The target was phosphoenolpyruvate--glycerone phosphotransferase from Chloroflexota.

Target sequence: MISLLIVSHCHEIAEGVKELAAQMAQGELRIGAVGGIVDEMGKPILGTDATQILAALEELWTPDGVLILVDLGSAVLSTEMALELLPEEKRAGCLISNAPLVEGAVVAAVEASFGRSLVEVNRAAEEACQFPKVPREEM

Starting antibody Fv, numbered sequentially along each chain: VH: QVQLVQSGAEVKKPGASVKVSCKAFGYWFFVLPTHWVRQAPGQGLEWVGWIIPGSGYTRYAQKFQGRVTMTRDTSISTAYMELSRLRSDDTAVYYCARQKVGGKFALGSWGQGTMVTVSS VL: DIQMTQSPSSVSASVGDRVTIACQASQYVSNKLNWYQQRPGKAPQLLIYKASTLQSGVPSRFSGSGSGTDFTLTINSLQPEDFATYYCQQGYSDPVTFGGGTKLEIK

The predicted pose of the binder on its target:
């Protein structure tokens, strides 16, 4: 079974998405959440930290792989930095998704909990962007 | 919140096929599994299978393997169940049901049912 | 496949009575046991999921208990609208399986 990692610039967004996805999972599924950093006063602020992402990837690692869902493009850069620090065999089993964060995480949690492969789960998650949230008539 | 509306009653001859539709009204149709359950007159509930609308991934009860096909059209939020090579013992009410958030295989919302009658 | 056995198959009771319905799984299902109410001519409705959690809008006179293989649905103060058939269902693994049902008749 693959694992999921949620990466966001905002700690509360990462944890909220993890909770929503966990509620949708159809069994035991390992989901991690990483997001936010602290300023010099210890106050939570927006940001991503490649070291935190690396620690999460090491904890979540399985031979079946880890799907990584991100909020904004700069989280991709931090995640890519973390992947460069992984051993090569583990790095090959990690995939950063192009899915929308919330919809993709929910779809991924459902599909992964049914034992689908990393590539299949990612394909389903990325396709979530094609489903309109608000039905509209064409003009 | 979530409403499931099924297609109307069907009368079929043995050997024919039937396709029942289930239109979902509500947010998140694509991520929650849609189940199909049937009930023969005076009988209990029998699970037919489920589909995950987002991927189209399906699982069928072994009894129906080779005779049932579940599909969906995500553009109109509709799931389908097609049952082929109909027999008189396929006469039943066919329900669609949406899986509940946070409850594995708990069926939280049900369609009104579609009566399928198979008679020669 | 996990077989679900319900008992009794039917029960007659008076308004205000306490009614208990048993459900037994042929193998371990954790707390993944769901209960449904079906009124005559209507679709089933979810009452209880995860053995003991009430679905939204279900009256508190309904309760569920059990874990593993043995489960119980209890109605503590039977009301006229509780006349229905009750089904248990395991959600531990596919194929999903239902109990044979318990018909509750009100005297």
């Amino acid at each position: 079974m693959i694992s999921l990692l949620i990466v966001s610039h905002c700690h509360e967004i990462a944890e909220g998405v993890k909770e929503l996805a966990a509620q949708m999972a159809q069994g035991e599924l390992r989901i991690g959440a990483v997001g936010g950093i602290v300023d010099e006063m210890g106050k939570p602020i927006l940001g991503t930290d490649a070291t935190q992402i690396l620690a999460a990837l090491e904890e979540l690692w399985t031979p079946d792989g880890v799907l990584i869902l991100v909020d904004l493009g700069s989280a991709v850069l931090s995640t890519e930095m973390a992947l460069e620090l992984l051993p090569e065999e583990k790095r090959a089993g990690c995939l950063i998704s192009n899915a929308p964060l919330v919809e993709g995480a929910v779809v991924a949690a459902v599909e992964a909990s049914f034992g689908r492969s990393l590539v299949e789960v990612n394909r389903a998650a990325e396709e979530a962007c094609q489903f309109p949230k608000v039905p509209r008539e064409e003009m | 919140q979530v409403q499931l509306v099924q297609s109307g009653a069907e009368v079929k001859k043995p050997g024919a096929s039937v396709k029942v539709s289930c239109k979902a009204f509500g947010y998140w149709f694509f991520v929650l599994p849609t189940h199909w359950v049937r009930q023969a007159p005076g009988q209990g509930l029998e699970w037919v299978g489920w589909i995950i609308p987002g991927s189209g991934y399906t699982r069928y009860a072994q009894k129906f393997q080779g005779r049932v096909t579940m599909t969906r059209d995500t553009s109109i939020s509709t799931a389908y169940m097609e049952l082929s090579r109909l027999r008189s013992d396929d006469t039943a009410v066919y329900y669609c049901a949406r899986q509940k958030v946070g409850g594995k295989f708990a069926l939280g919302s049900w369609g009104q049912g579609t009566m399928v009658t198979v008679s020669s | 496949d996990i077989q679900m056995t319900q008992s009794p198959s039917s029960v007659s009771a008076s308004v205000g009575d306490r009614v208990t319905i048993a459900c037994q799984a042929s193998q371990y299902v954790s707390n993944k046991l769901n209960w449904y109410q079906q009124r005559p001519g209507k679709a089933p409705q979810l009452l209880i999921y995860k053995a003991s959690t009430l679905q939204s809008g279900v009256p508190s006179r309904f309760s569920g208990s059990g874990s593993g293989t043995d489960f119980t649905l209890t109605i503590n103060s039977l009301q006229p609208e509780d006349f229905a058939t009750y089904y248990c269902q395991q959600g531990y693994s596919d194929p999903v399986t239902f109990g044979g049902g318990t018909k509750l008749e009100i005297k």

Every structure and every effect on binding described here came from computation, not from experiment.

## Step 1: VH S55L and Q99R

We begin with a pair of VH replacements, S55L in CDR-H2 and Q99R in CDR-H3, which together were predicted to diminish binding. In the starting design, VH Ser55 hydrogen-bonded to the target's Glu111, and VH Gln99 to its Gln26. The variant could not be placed reliably on the target. A leucine side chain cannot supply serine's hydrogen bond, and arginine adds length and charge, so either could have been responsible. The start remained the parent sequence.

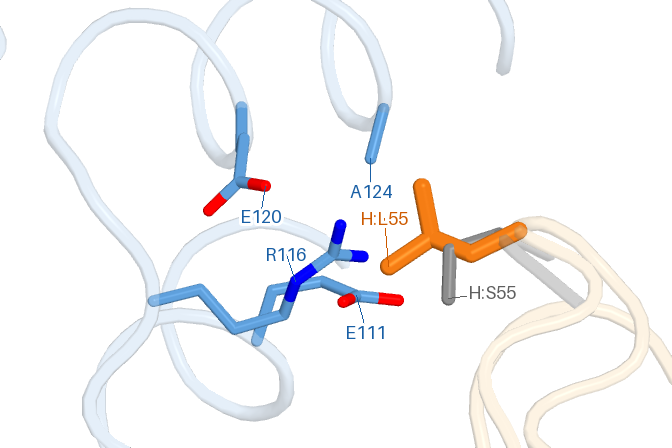
VH S55L, overlaid on the parent's pose near target Glu111 and Arg116, with the old side chain gray, the new one orange and target residues blue. In every panel, a dashed line is a polar contact in that particular model; only those that persist from model to model count as bonds in the text.

## Step 2: VH I52N

The replacement I52N, in CDR-H2, was predicted to be harmful. VH Ile52 had rested against Val110, Glu111 and Phe114 on a target helix, and with asparagine no dependable binding arrangement emerged. Asparagine is similar in size but polar, probably a poor match for the greasy valine and phenylalanine. Isoleucine stayed.

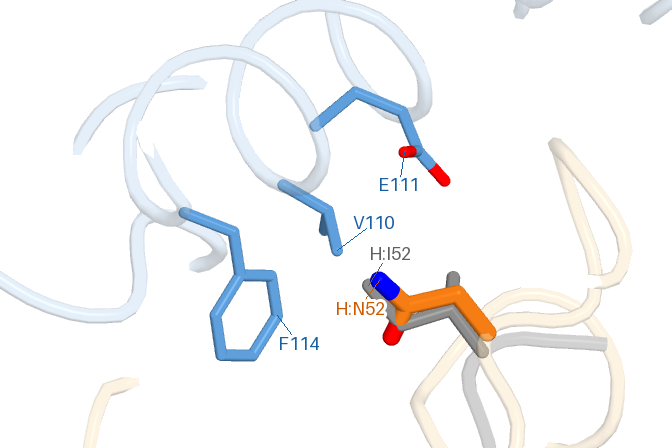
VH I52N beside target Val110, Glu111 and Phe114.

## Step 3: VH I52R

At the same position, I52R also diminished predicted binding and was dropped. You might have expected arginine to pair with target Glu111, but the model gave no trustworthy pose. Taken with the asparagine result, this suggested that the patch around target Val110 and Phe114 preferred a compact, nonpolar partner.

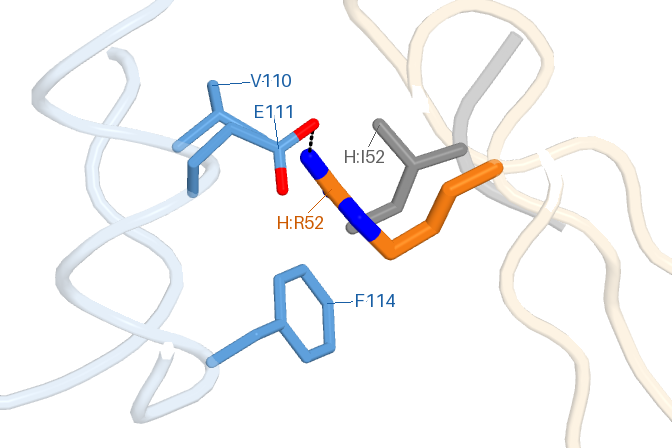
VH I52R with target Val110, Glu111 and Phe114.

## Step 4: VH W28V and Q99N

Combining W28V in CDR-H1 with Q99N left predicted binding about the same. VH Trp28 had touched target Val106, whereas valine lay against target Met24. The shorter amide of VH Asn99 still reached target Gln26. Elsewhere, VH Tyr27 gained a hydrogen bond to the backbone of target Ala128 and VH Val31 met target Phe131, while VH Ile52 lost target Val110. Gains and losses may have cancelled, and the parent sequence was unchanged.

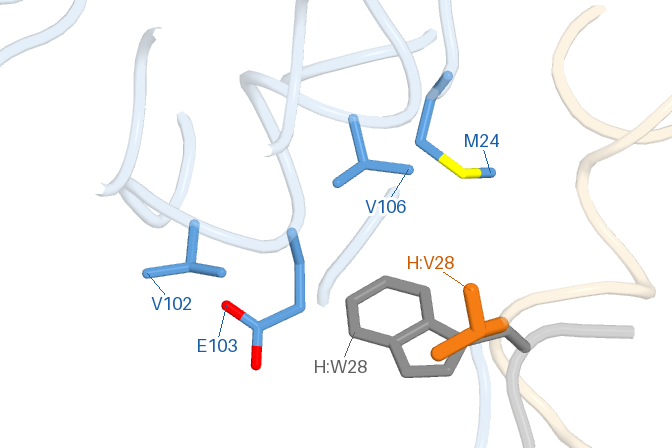
VH W28V among target Met24, Glu103 and Val106.

## Step 5: VH K104N

In CDR-H3, K104N was predicted to boost binding. VH Lys104 had lain against target Gln26 and hydrogen-bonded to its backbone, while asparagine only grazed that residue. Notice that the improvement came with less contact at this position, so the contacts did not explain it. This variant became the parent sequence.

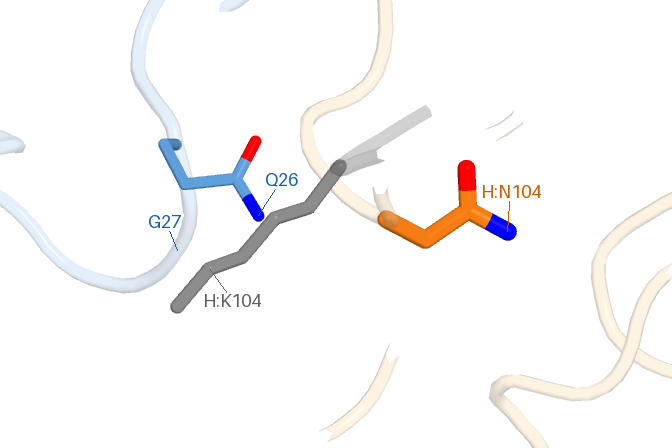
VH K104N next to target Gln26 and Gly27.

## Step 6: VH S55W and Q99R

Next came S55W with Q99R, a pair predicted to be very harmful. In the parent sequence, VH Ser55 held target Glu111 through both backbone and side-chain hydrogen bonds, and VH Gln99 bonded to target Gln26. The variant had no convincing placement and was discarded. Tryptophan may have been too bulky for serine's niche, but arginine at VH 99 was again present, so the blame could not be divided.

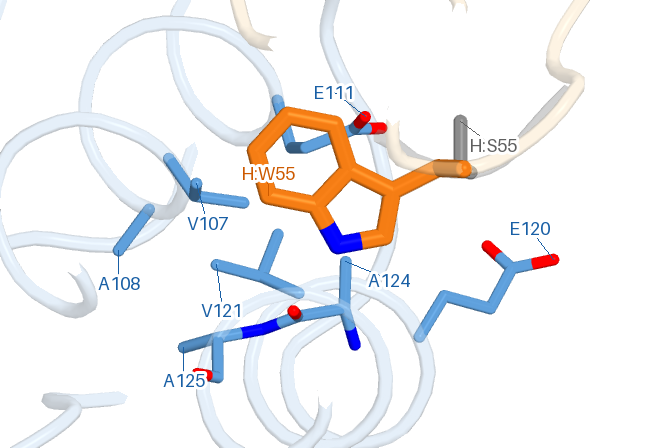
VH S55W, superimposed on the parent's pose, amid target Val107, Glu111 and Ala124.

## Step 7: VH Y57E

The CDR-H2 replacement Y57E was predicted to diminish binding sharply. VH Tyr57 had leaned on target Arg116, a natural pairing because an aromatic ring can lie against arginine's flat, charged end. Glutamate offered an opposite charge, yet the complex could not be modelled with confidence. Charge apparently did not substitute for the ring, and tyrosine was retained.

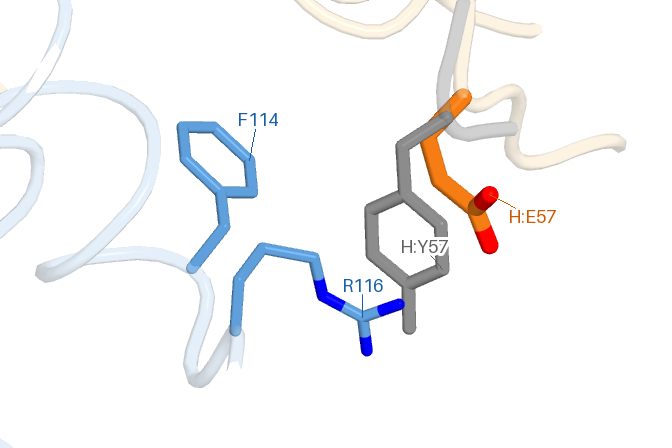
VH Y57E near target Phe114 and Arg116.

## Step 8: VH Y57T

Threonine at that site, Y57T, was likewise predicted to do great harm. This time we had a structure to read: VH Thr57 hydrogen-bonded to target Arg116, in place of the tyrosine's packing. Both results suggested that a broad aromatic surface mattered more here than a polar partner for the arginine. The parent sequence stood.

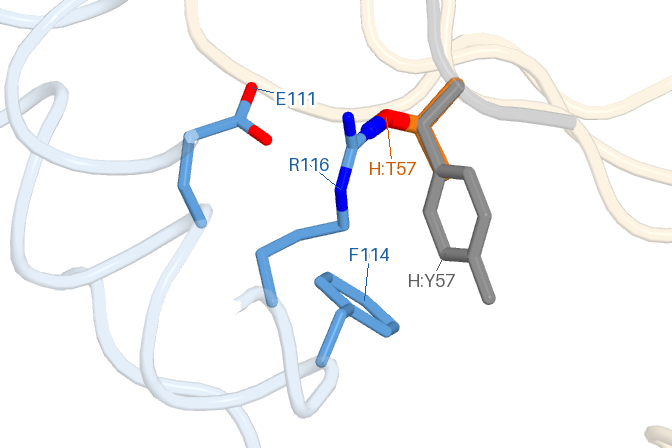
VH Y57T with target Glu111, Phe114 and Arg116.

## Step 9: VH W50F and G54A

Two CDR-H2 replacements, W50F and G54A, were jointly predicted to be helpful. VH Phe50 kept the contact that tryptophan had made with target Phe114, using a smaller ring. VH Ala54, like the glycine before it, only brushed target Glu111 and Glu127, and it now also skimmed target Val107. The smaller ring may have fitted more easily, or alanine may have steadied the loop, but neither was tested alone. Both were carried forward.

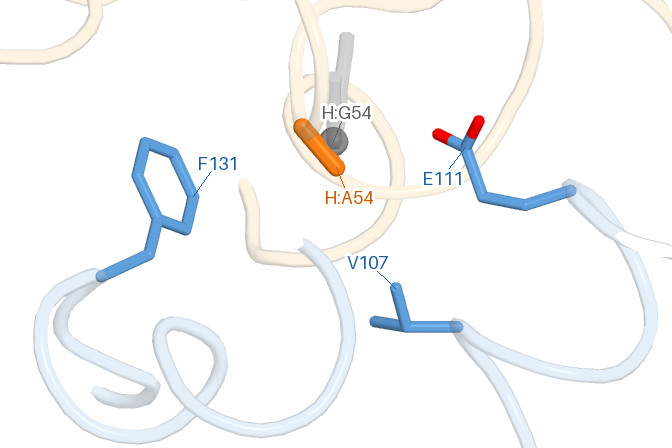
VH G54A beside target Val107, Glu111 and Phe131.

## Step 10: VH F30T and A54G

Pairing F30T in CDR-H1 with the reversal A54G was predicted to diminish binding. VH Phe30 had spread across target Val107, Ala128 and Phe131, whereas threonine kept only Phe131, which VH Gly54 scarcely reached. VH Tyr27 also came away from target Phe131 and Lys133. Lost nonpolar contact or a looser CDR-H2 could have contributed, though this step could not separate them. Neither replacement was kept.

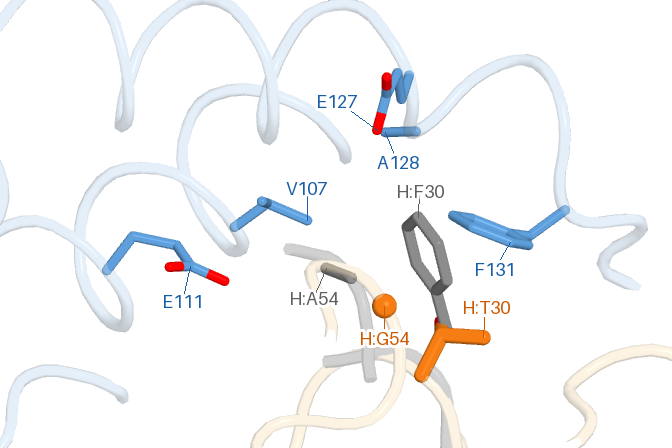
VH F30T and A54G around target Val107, Glu111, Ala128 and Phe131.

## Step 11: VH F105G

Removing a CDR-H3 ring through F105G was predicted to be harmless, though of no benefit. VH Phe105 had contacted target Gln26 and Phe114, and glycine made no lasting contact. In exchange, VH Pro33 met target Val110, and the backbone of VL Gly91 bonded to target Gln26. However, VH Leu32 lost target Met24, and VH Gln99 lost its bond to target Gln26. It looked like an even trade, and the parent sequence kept phenylalanine.

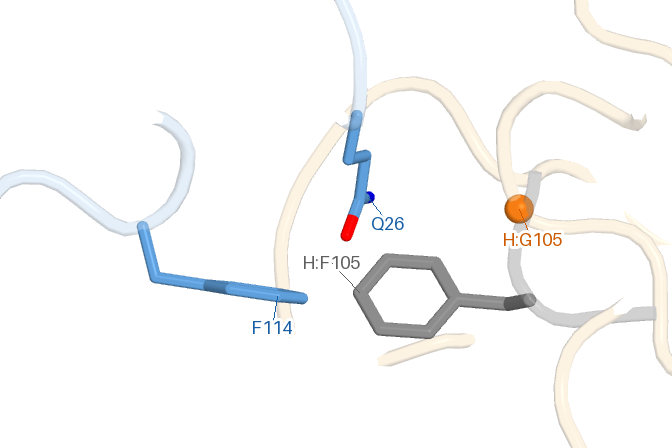
VH F105G near target Gln26 and Phe114.

## Step 12: VH F30P and Q99N

Together, F30P and Q99N were predicted to boost binding, and both entered the parent sequence. VH Asn99 preserved the hydrogen bond to target Gln26 and also nestled against it. VH Pro30 retained only target Phe131, and VH Tyr27 lost target Phe131 and Lys133.

We saw those same losses in step 10, so they alone could not have decided both outcomes. Here, VH Trp28 left target Met24 and gained the target's Glu103, Val107 and Phe131. Proline restricts the backbone and may have redirected CDR-H1, although the credit belonged to the pair.

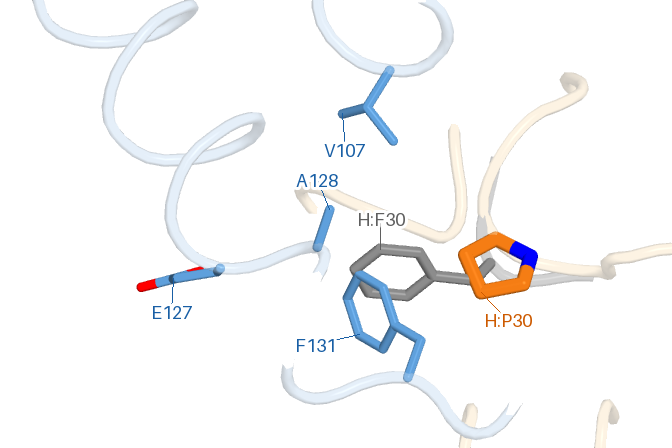
VH F30P among target Val107, Ala128 and Phe131.

## Step 13: VH N104K

Restoring lysine with N104K made no appreciable difference to predicted binding. VH Asn104 had hardly reached target Gly27, while lysine lay against target Gln26 and Phe114, and VH Ser55 gained a hydrogen bond to target Arg116. Once again, extra contact at VH 104 brought no predicted advantage. Asparagine stayed, although its earlier edge was not evident in this background.

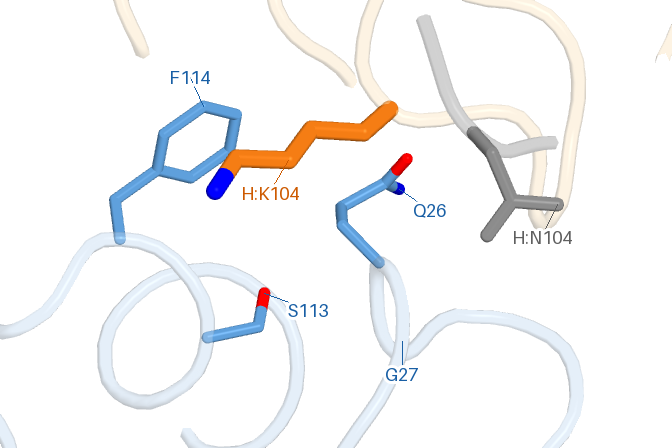
VH N104K with target Gln26, Gly27 and Phe114.

## Step 14: VH S55Y and F105V

The combination of S55Y and F105V was predicted to diminish binding severely, and it was set aside. VH Ser55 had bonded to target Glu111 and VH Phe105 had touched target Phe114, but the variant's position was too uncertain to read new contacts. Every larger residue tried at VH 55 had now accompanied a loss. That suggested a tight, polar site, with the caveat that each had come with a second replacement.

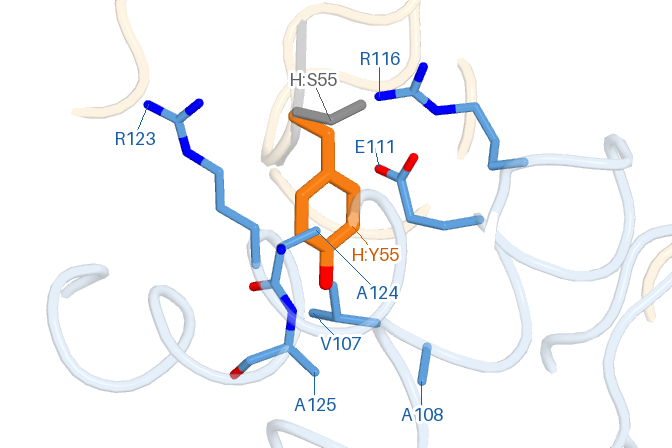
VH S55Y, placed on the parent's pose, near target Glu111, Arg116 and Ala124.

## Step 15: VH F105G

On the current parent sequence, F105G was predicted to be helpful. The contact with target Phe114 disappeared, and glycine merely skirted target Gln26. Elsewhere, VL Lys32 formed a salt bridge with target Glu28, and VH Ser55 bonded to target Arg116 while giving up its backbone bond to target Glu111. VH Ala54 lost contact with target Phe131.

Removing the ring may have let the Fv settle into those new polar contacts. The same replacement had been neutral in step 11, before VH Pro30 and Asn99 arrived, so its value depended on context. This time it was carried forward.

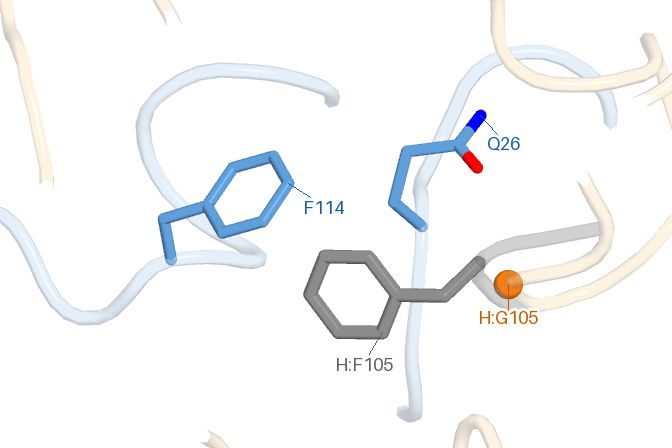
VH F105G alongside target Gln26 and Phe114.

## Step 16: VH W28M

Back in CDR-H1, W28M was predicted to be harmful. By now VH Trp28 covered the target's Glu103, Val107, Phe131 and Lys133 and hydrogen-bonded to the backbone of its Pro132. Methionine, lacking both the broad ring and its NH donor, lay against target Met24 instead. Renewed contact between VH Ala54 and target Phe131 did not compensate. Valine had perhaps been tolerated in step 4 because tryptophan was doing less then. Tryptophan remained.

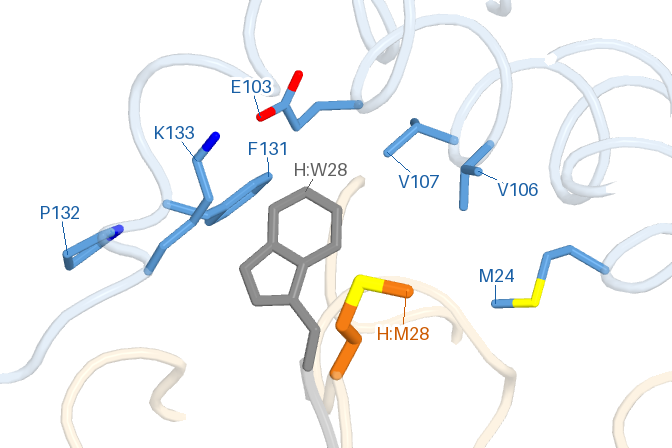
VH W28M amid target Met24, Glu103, Val107, Phe131, Pro132 and Lys133.

## Step 17: VH N104Y

With N104Y, predicted binding was essentially unchanged. VH Asn104 had only glanced off the target loop from Gln26 to Glu28, and tyrosine settled against Gly27 in that loop. The position seemed tolerant of quite different side chains, and the parent sequence kept asparagine.

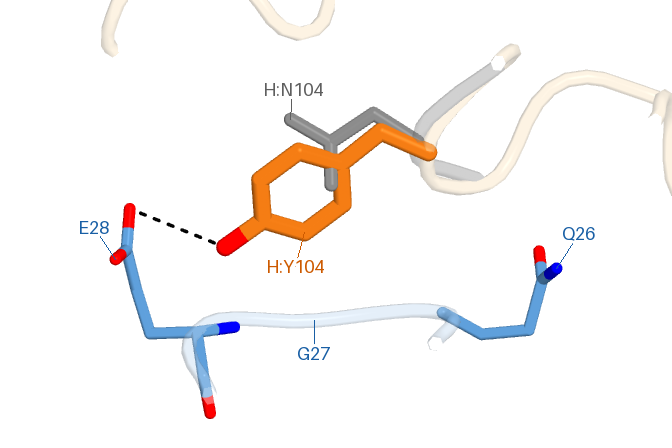
VH N104Y beside target Gln26, Gly27 and Glu28.

## What the predictions favored

The best design overall came from step 15 and was predicted to bind far better than the start. It carried the VH replacements F30P, W50F, G54A, Q99N, K104N and F105G.

Its sequence: VH: QVQLVQSGAEVKKPGASVKVSCKAFGYWFPVLPTHWVRQAPGQGLEWVGFIIPASGYTRYAQKFQGRVTMTRDTSISTAYMELSRLRSDDTAVYYCARNKVGGNGALGSWGQGTMVTVSS VL: DIQMTQSPSSVSASVGDRVTIACQASQYVSNKLNWYQQRPGKAPQLLIYKASTLQSGVPSRFSGSGSGTDFTLTINSLQPEDFATYYCQQGYSDPVTFGGGTKLEIK

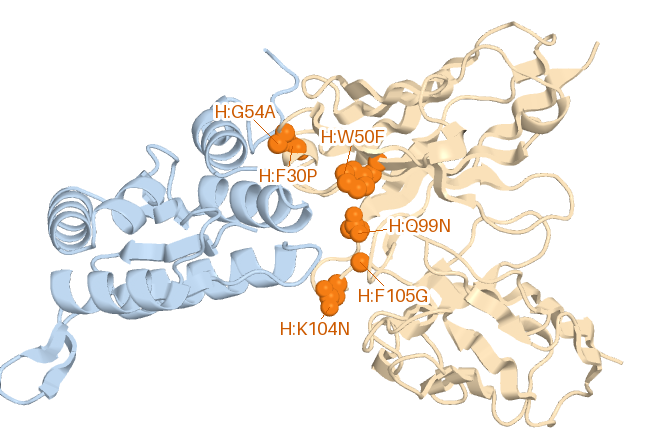
The whole final complex, with the target pale blue, the binder pale orange and side chains that differ from the start as orange spheres.

So what did this target want from a binder? The predictions favored nonpolar cover for the target helix bearing Val106, Val107, Val110 and Phe114, supplied by VH Val31, Pro33, Phe50, Ile52 and Ala54. They also favored aromatic rings nearby: VH Trp28, with VH Pro30, against target Phe131, and VH Tyr57 against target Arg116.

Polar contacts completed the modelled interface. A small hydroxyl at VH 55 reached target Glu111 and Arg116, an amide at VH 99 held target Gln26, and VH Gly102 paired backbone to backbone with target Gln23. VL Lys32 met target Glu28 once glycine occupied VH 105, a choice that helped only in the later background. VH 104 was by then permissive.

The predictions argued against polar or charged residues at VH 52, against losing the ring at VH 57, and against replacing a well-seated VH Trp28. They also disfavored bulk at VH 55 and arginine at VH 99, though less certainly, since those replacements were only ever tried in pairs.